# Designing a minibinder against a Saprospira GIN domain protein

A protein surface that mixes hydrocarbon with positive charge poses a problem of compromise: a partner must shield nonpolar groups from water without stranding the charges beside them. The site considered here is of this kind, with helical and loop segments bearing aromatic, aliphatic and basic side chains. It belongs to an auto-transporter adhesin head GIN domain-containing protein from Saprospira, and the sequence may represent only one domain.

Target sequence: MKRIFYKLMIVFCLFASSALHAQASKIIHQSMTLDGAQTININVVGAKVEVKPSQGHRLMIETKIEIAVPSPRLLDFIVNQGRYNLVKEIDLATNELTVSSKKTNNVLMVKGKECMETLSYIFYVPEAVKFANNSTIQDLSTE

Starting minibinder, 65 residues: GYVGLEVEDGDVFIALSDEDGNLNNVIAAKSYEEAREELQKLLSDEEYRDAAEEALERLDEIEAQ

In silico complex, binder last:
């Protein structure tokens, strides 16, 4: 097999790989104080959620974002607008902290077309805190 | 509502957020002319009219530099 044939195959494979991945992705990090809460409710919609224990005193969140537009600069711009930041609320009567996505039934529009977004979260939760309710809650103390 | 602008390498990014700060729409314009056209469409939208006027002035200032 001639070397020219190998070079043509390599170029073709590289070109074909580019055509299969029309998206951009980014990982962001947040941290939040618990403000004395002993229970955390996680209320995020349309996302994969993992919960891991931590030894610290803050809630730490890792968010992975993928969008169906192959533009890392556009994704950086959207992230900088705060779209994917989570917010917290404290219920003083129950001493429960709720972490939720912002008001979120809005579909992201890019050039007048719906932009599909895929979100996944990893919550690093201090071991002294319990999970409550039936939303996207995982029992941290499975032992 | 609010209108955010960012210009990078001749591209103009426009962010439309409601009064609560929720991002509703993003427009990626390939030129100042395209960006101006998109902002001008917002002048008929009561929620964004005032912010679009400010954004048009800001866009002209950036272009003139």
């Amino acid at each position: 097999m001639k070397r020219i044939f190998y070079k043509l195959m390599i170029v073709f494979c590289l070109f074909a790989s580019s055509a299969l991945h029309a998206q951009a992705s980014k990982i962001i990090h947040q941290s939040m104080t618990l403000d004395g809460a002993q229970t955390i409710n996680i209320n995020v919609v349309g996302a994969k959620v993992e919960v891991k224990p931590s030894q610290g005193h803050r809630l730490m969140i890792e968010t992975k974002i993928e969008i169906a537009v192959p533009s890392p600069r556009l994704l950086d711009f959207i992230v900088n607008q705060g779209r994917y930041n989570l917010v917290k609320e404290i219920d003083l009567a129950t001493n429960e902290l709720t972490v939720s996505s912002k008001k979120t039934n809005n579909v992201l529009m890019v050039k007048g077309k719906e932009c599909m977004e895929t979100l996944s979260y990893i919550f690093y939760v201090p071991e002294a805190v319990k999970f409550a309710n039936n939303s996207t809650i995982q029992d941290l103390s499975t032992e | 509502g609010y209108v955010g602008l960012e210009v990078e390498d001749g591209d103009v990014f426009i962010a439309l957020s409601d009064e609560d700060g929720n991002l509703n729409n993003v427009i990626a314009a390939k030129s100042y002319e395209e960006a101006r056209e998109e902002l001008q469409k917002l002048l008929s939208d009561e929620e964004y009219r005032d912010a679009a006027e400010e954004a048009l002035e800001r866009l002209d200032e950036i272009e003139a530099q």

Every structure and binding effect described here is a computed estimate, presumably reasonable but never measured.

Initially, binder residues E6, E8, F13 and A15, on the first two strands, face the target helix carrying R73, L74, F77 and Q81. Binder L23 lies in a loop leading into the third strand, where V26 pairs with the backbone of target M109 and K111. Each trial mutates the running best and is compared with it.

## Trial 1: D11->E

Binder D11, on the second strand, has no stable contact with the target. The predicted binding outcome for D11->E is a gain, and the mutation is carried forward. E11 forms a salt bridge with target R73, probably because the extra methylene brings its carboxylate within reach. Elsewhere, binder E34 gains a salt bridge with target K111, while binder L23 loses its packing against target I78.

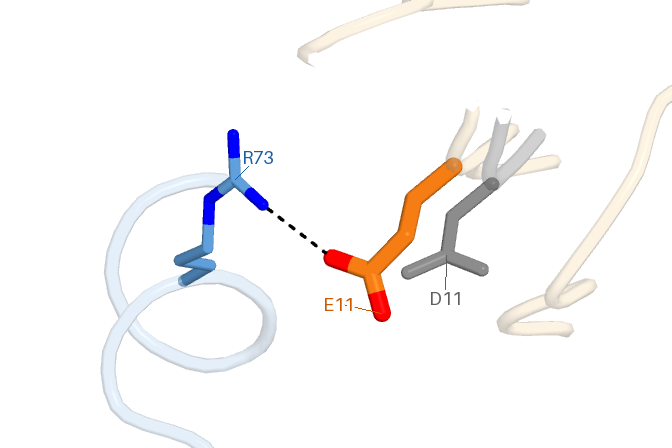
D11->E beside target R73, with the old side chain in gray, the new one in orange and target residues in blue. Here and below, any dashes link polar atoms that lie close in one sampled model; a bond that most other predictions lack is treated as absent in the text.

## Trial 2: E38->K

Binder E38, in the first helix, only grazes target K111. E38->K appears detrimental to predicted binding and is dropped. K38 finds no lasting contact, and both the E34 salt bridge to target K111 and the packing of binder L23 on target Q81 disappear. Reversing the charge plausibly makes this region less hospitable to the target's lysine.

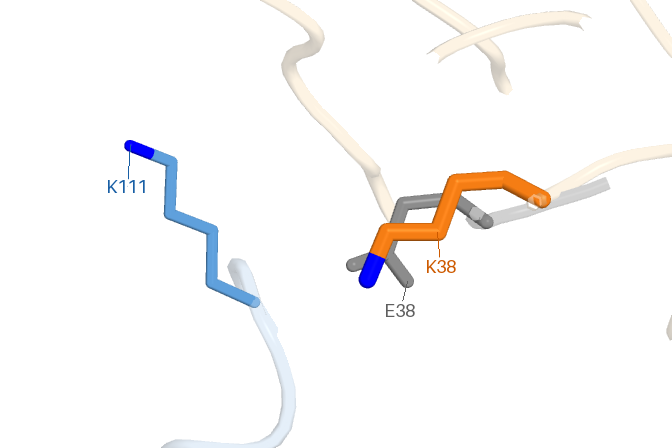
E38->K with target K111.

## Trial 3: F13->Q + L23->I

Binder F13 rests against target R73, L74 and F77. Binder L23 packs against target Q81, R83 and L108, and its backbone hydrogen-bonds to R83 and N106. Seemingly, the double variant's predicted affinity is far lower than that of the running best, and it is discarded. No reliable complex emerges. Either the loss of a nonpolar ring or the altered branching at position 23 could be responsible.

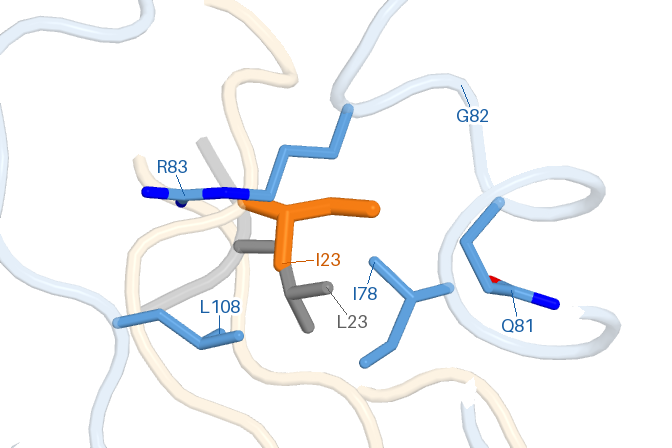
L23->I among target I78, Q81, G82, R83 and L108.

## Trial 4: E8->D + V26->R

On the first strand, binder E8 holds target R73 through a salt bridge and a backbone hydrogen bond. Binder V26, besides pairing with the target backbone, packs against L74, F77 and I78. Introducing E8->D + V26->R is expected to lower binding sharply, so neither is kept. The binder's placement becomes uncertain. Arginine seems ill suited to a hydrophobic patch and aspartate shortens the reach toward R73, but the two effects cannot be separated.

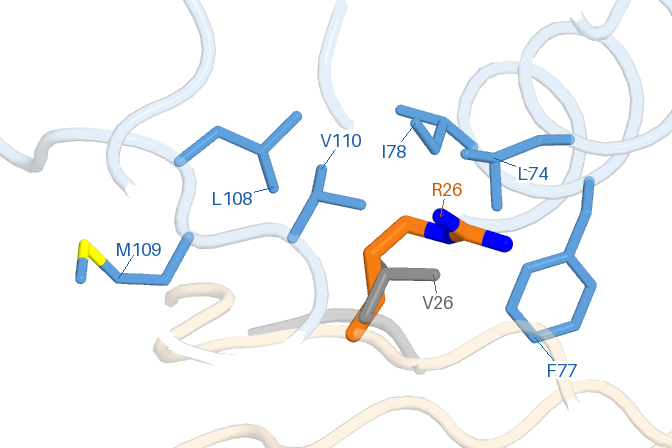
V26->R, overlaid on the earlier design's pose, with target L74, F77, I78, L108, M109 and V110.

## Trial 5: E11->F

Binder E11 is salt-bridged to target R73. In silico, E11->F should greatly lower affinity, and glutamate stays. No dependable binding geometry is found. The missing bridge seems an incomplete explanation, since the starting design also lacks it; the removal of negative charge near R73, or the ring's bulk, may contribute.

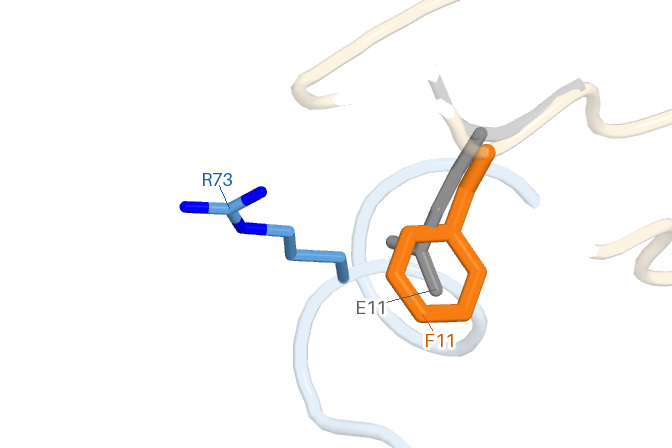
E11->F with target R73.

## Trial 6: F13->D + L23->E

Binder F13 covers target R73, L74 and F77, while binder L23 lies against target Q81, R83 and L108. This doubly acidic variant shows a large loss in predicted affinity and is rejected. It has no well-defined position on the target. Although arginines border both sites, the cost of burying carboxylates probably outweighs any attraction, with each mutation's share unknown.

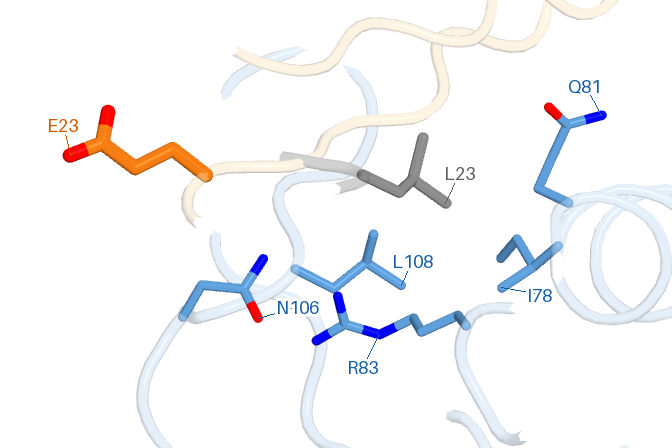
L23->E, overlaid on the earlier design's pose, with target I78, Q81, R83, N106 and L108.

## Trial 7: V26->G

The side chain of binder V26 meets target L74, F77 and I78, and its backbone bonds to M109 and K111. The computed binding outcome for V26->G is a large loss, and valine is retained. The complex can no longer be modelled with confidence. Glycine can in principle make the same hydrogen bonds, so the likely causes are lost hydrophobic packing and a more flexible strand.

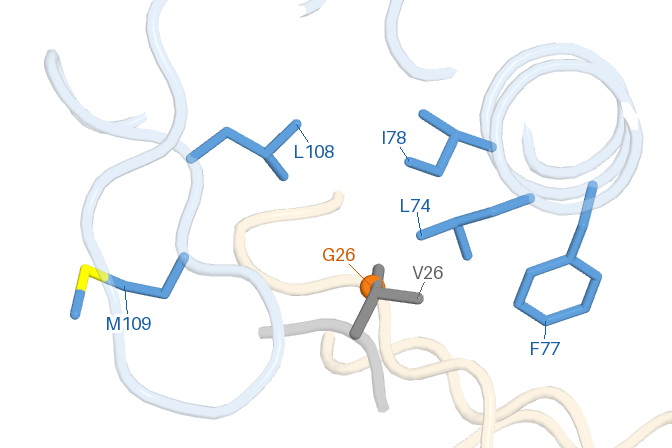
V26->G with target L74, F77, I78, L108 and M109.

## Trial 8: F13->Q

Binder F13, which contacts target R73, L74 and F77, is now mutated alone. F13->Q appears severely detrimental to predicted binding and is not adopted. No trustworthy pose results, presumably because a polar amide is a poor cover for leucine and phenylalanine. This mutation would suffice to explain trial 3, leaving the effect of L23->I unresolved.

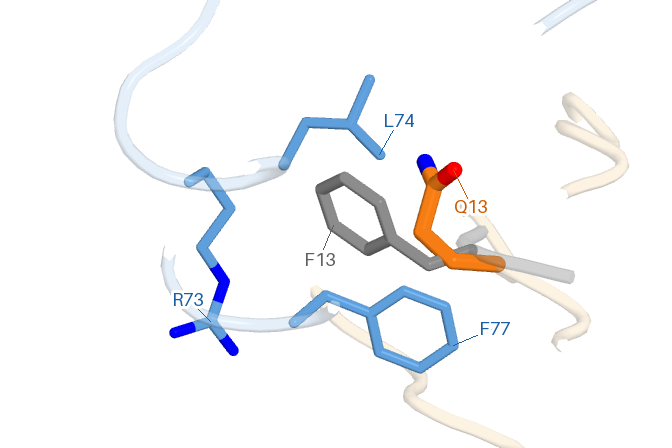
F13->Q with target R73, L74 and F77.

## Trial 9: N24->F

Binder N24, on the third strand, hydrogen-bonds to target N106 and pairs with the backbone of target M109. Seemingly, the N24->F variant's modelled affinity is lower, and the running best stands. The pairing survives, but N106 loses its hydrogen bonds both to this position and to the backbone of binder L23. A large nonpolar ring probably suits this polar neighbour poorly.

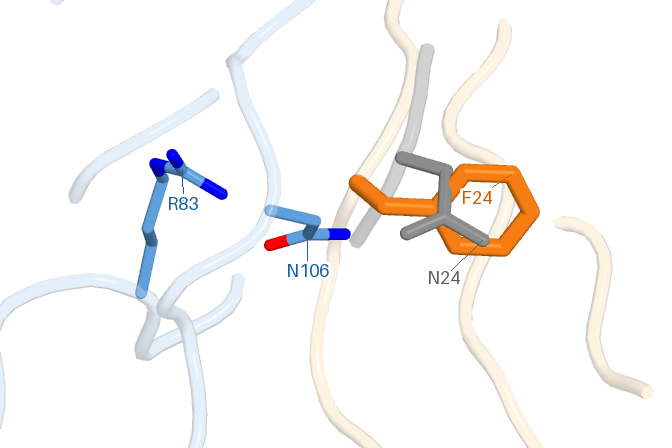
N24->F with target R83 and N106.

## Trial 10: A15->V

Binder A15, on the second strand, sits against target F77 and Q81. Introducing A15->V is predicted to lower binding drastically, so alanine remains. The variant has no convincing docked arrangement. The space likely accommodates little more than a methyl group, and a branched side chain would hold the sheet away from the target helix.

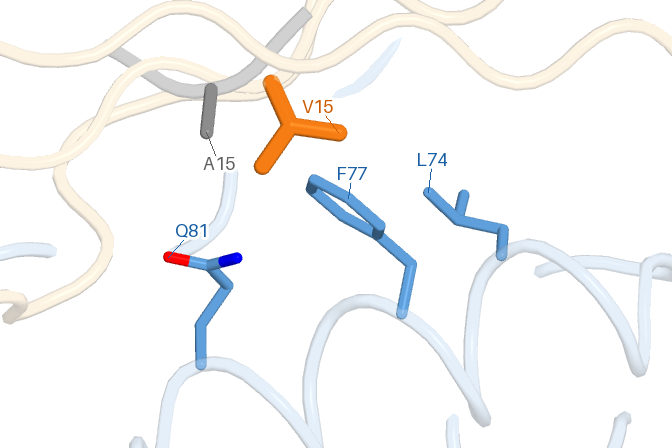
A15->V with target L74, F77 and Q81.

## Trial 11: F13->E

The ring of binder F13 lies across target R73, L74 and F77. In silico, F13->E should reduce affinity steeply, and it is set aside. The binding mode is again undetermined. As with glutamine, a polar group seems unable to replace the nonpolar contact, even when its charge complements nearby R73.

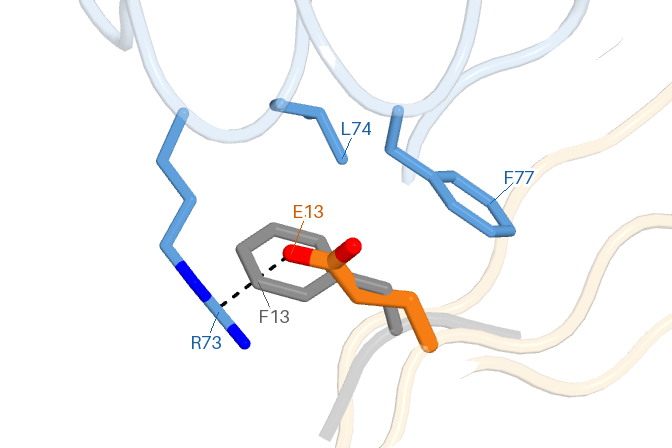
F13->E with target R73, L74 and F77.

## Trial 12: L23->S + I27->V

Binder L23 packs against target Q81, R83 and L108, and binder I27, on the third strand, against target K111. The variant L23->S + I27->V registers a large loss in predicted affinity and is abandoned. No credible interface is obtained. Serine removes more nonpolar surface and is the likelier cause, although neither mutation is tested alone.

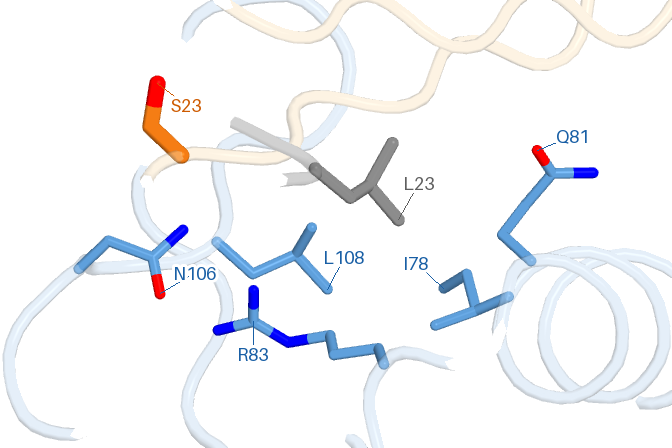
L23->S, overlaid on the earlier design's pose, with target I78, Q81, R83, N106 and L108.

## Trial 13: F13->L + N24->H

Binder F13 contacts target R73, L74 and F77, while binder N24 hydrogen-bonds to target N106 and the M109 backbone. The predicted binding outcome for the pair is a gain, and both enter the running best. L13 packs against L74 and F77; H24 packs against N106 and preserves the backbone pairing. Binder L23 regains target I78 and binder A28 meets target K111, although binder V26 loses target L74 and the E34 salt bridge lapses. Leucine may let the sheet settle differently while histidine keeps a polar group near N106, but this trial cannot apportion credit.

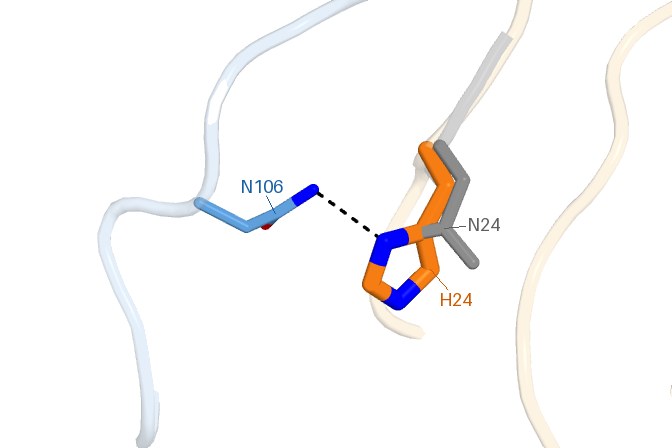
N24->H with target N106.

## Trial 14: L13->F

Binder L13 packs against target L74 and F77, and this reversion leaves H24 in place. L13->F appears detrimental to computed binding, so leucine is kept. The ring adds contact with target R73, but binder A28 loses its packing against target K111. Leucine is therefore favored in this background, perhaps because a smaller hydrophobic group lets the rest of the sheet sit better.

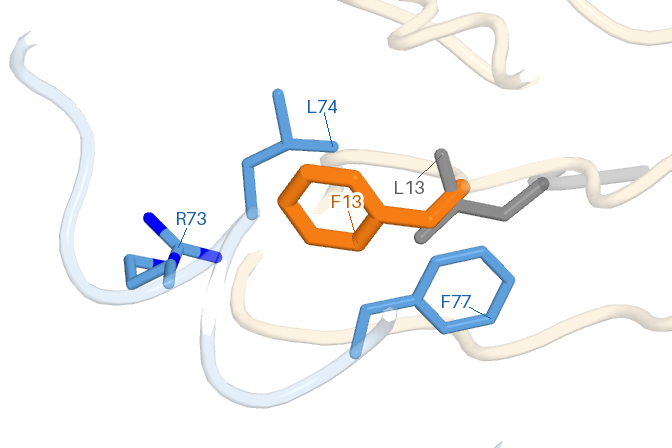
L13->F with target R73, L74 and F77.

## Trial 15: N25->E

Binder N25, on the third strand, packs against target M109. Seemingly, the N25->E variant's predicted affinity is higher, and it becomes the running best. E25 keeps that contact and adds a hydrogen bond to the backbone of target G112. Binder V26 gains packing with target L74, I78 and V110, while binder A28 loosens from target K111. The longer side chain may help fasten the strand along the target loop.

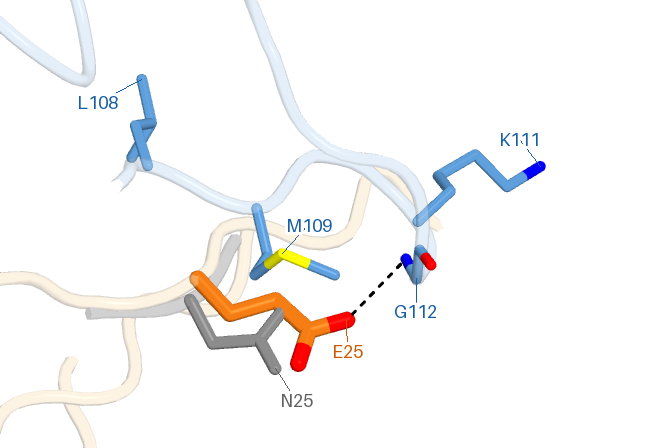
N25->E with target L108, M109, K111 and G112.

## Trial 16: V7->A + A28->V

Binder V7, on the first strand, has no persistent target contact, and binder A28, on the third, merely brushes target K111. Introducing V7->A + A28->V is expected to raise binding, and both are carried forward. V28 packs against K111, and A7 lightly touches target R73. Binder L23 loses its hydrogen bond to target N106, and binder V26 its contact with target V110. Valine against the hydrocarbon stem of lysine is a plausible source of the gain, though a contribution from A7 cannot be excluded.

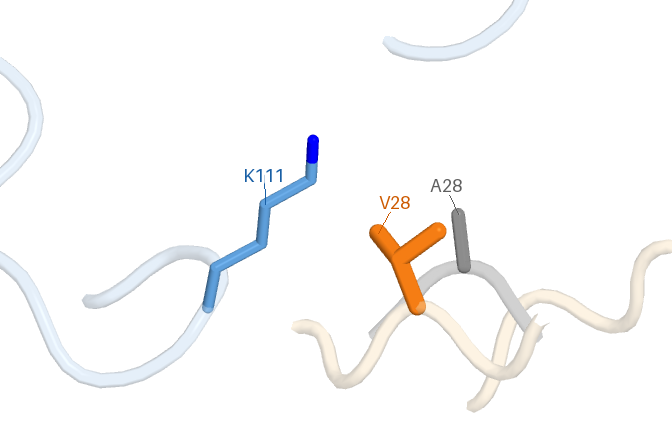
A28->V with target K111.

## Trial 17: H24->P

Binder H24 pairs with the backbone of target M109. In silico, H24->P should lower affinity, and histidine is retained. The hydrogen bond persists, but neighbouring binder L23 loses its packing against target I78. Proline's constrained backbone may displace the preceding loop, and, like phenylalanine, it offers no polar side chain.

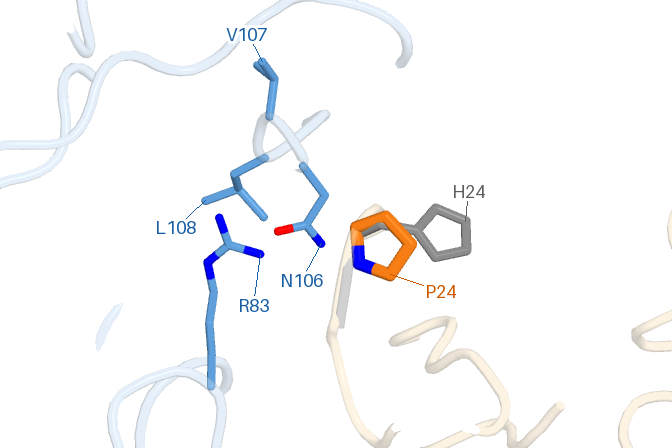
H24->P with target R83, N106, V107 and L108.

## Trial 18: L13->M

In the running best, binder L13 packs against target R73 and F77. Variant L13->M shows essentially no change in predicted affinity, so leucine stays. M13 keeps both contacts and also reaches target L74. The two similarly sized nonpolar residues seem to serve about equally well, despite the added contact.

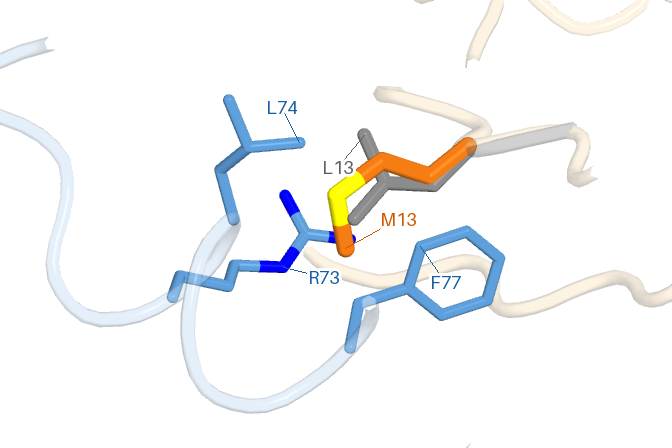
L13->M with target R73, L74 and F77.

## The resulting design and the target's preferences

The best design overall comes from trial 16 and carries V7->A + D11->E + F13->L + N24->H + N25->E + A28->V. Its predicted binding is far better than that of the starting design, and its interface is modelled with confidence.

Final sequence: GYVGLEAEDGEVLIALSDEDGNLHEVIVAKSYEEAREELQKLLSDEEYRDAAEEALERLDEIEAQ

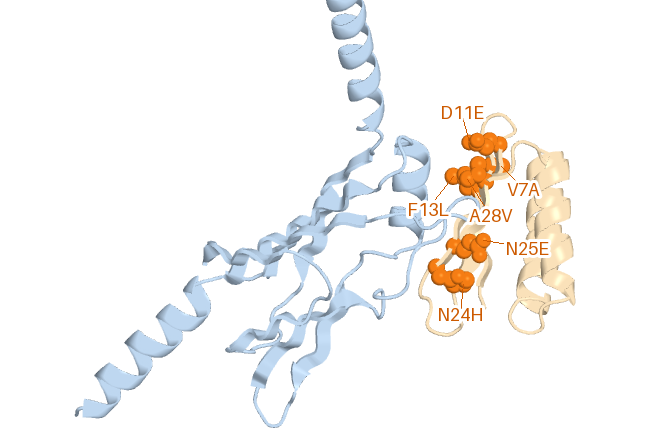
The final complex, with the target in pale blue, the binder in pale orange and side chains that differ from the start as orange spheres.

The predictions favor a closely fitted hydrophobic centre over target L74, F77 and I78. On the binder, this means leucine or methionine at position 13 in preference to phenylalanine, a small alanine at 15, and valine at 26, whose backbone pairs with target M109 and K111. Binder L23 extends this surface to target Q81 and R83 and seems worth preserving, although it is only ever mutated alongside another residue.

Around that centre, the predictions favor glutamates at binder positions 8 and 11 for target R73, with direct support at 11, and another at 25 beside target M109. Histidine at 24 and valine at 28, the latter against target K111, belong to favorable pairs of mutations but are not individually established. The changes to avoid are polar or acidic side chains at binder position 13, added bulk at 15, glycine and probably arginine at 26, phenylalanine at 11 or 24, proline at 24, and lysine at 38.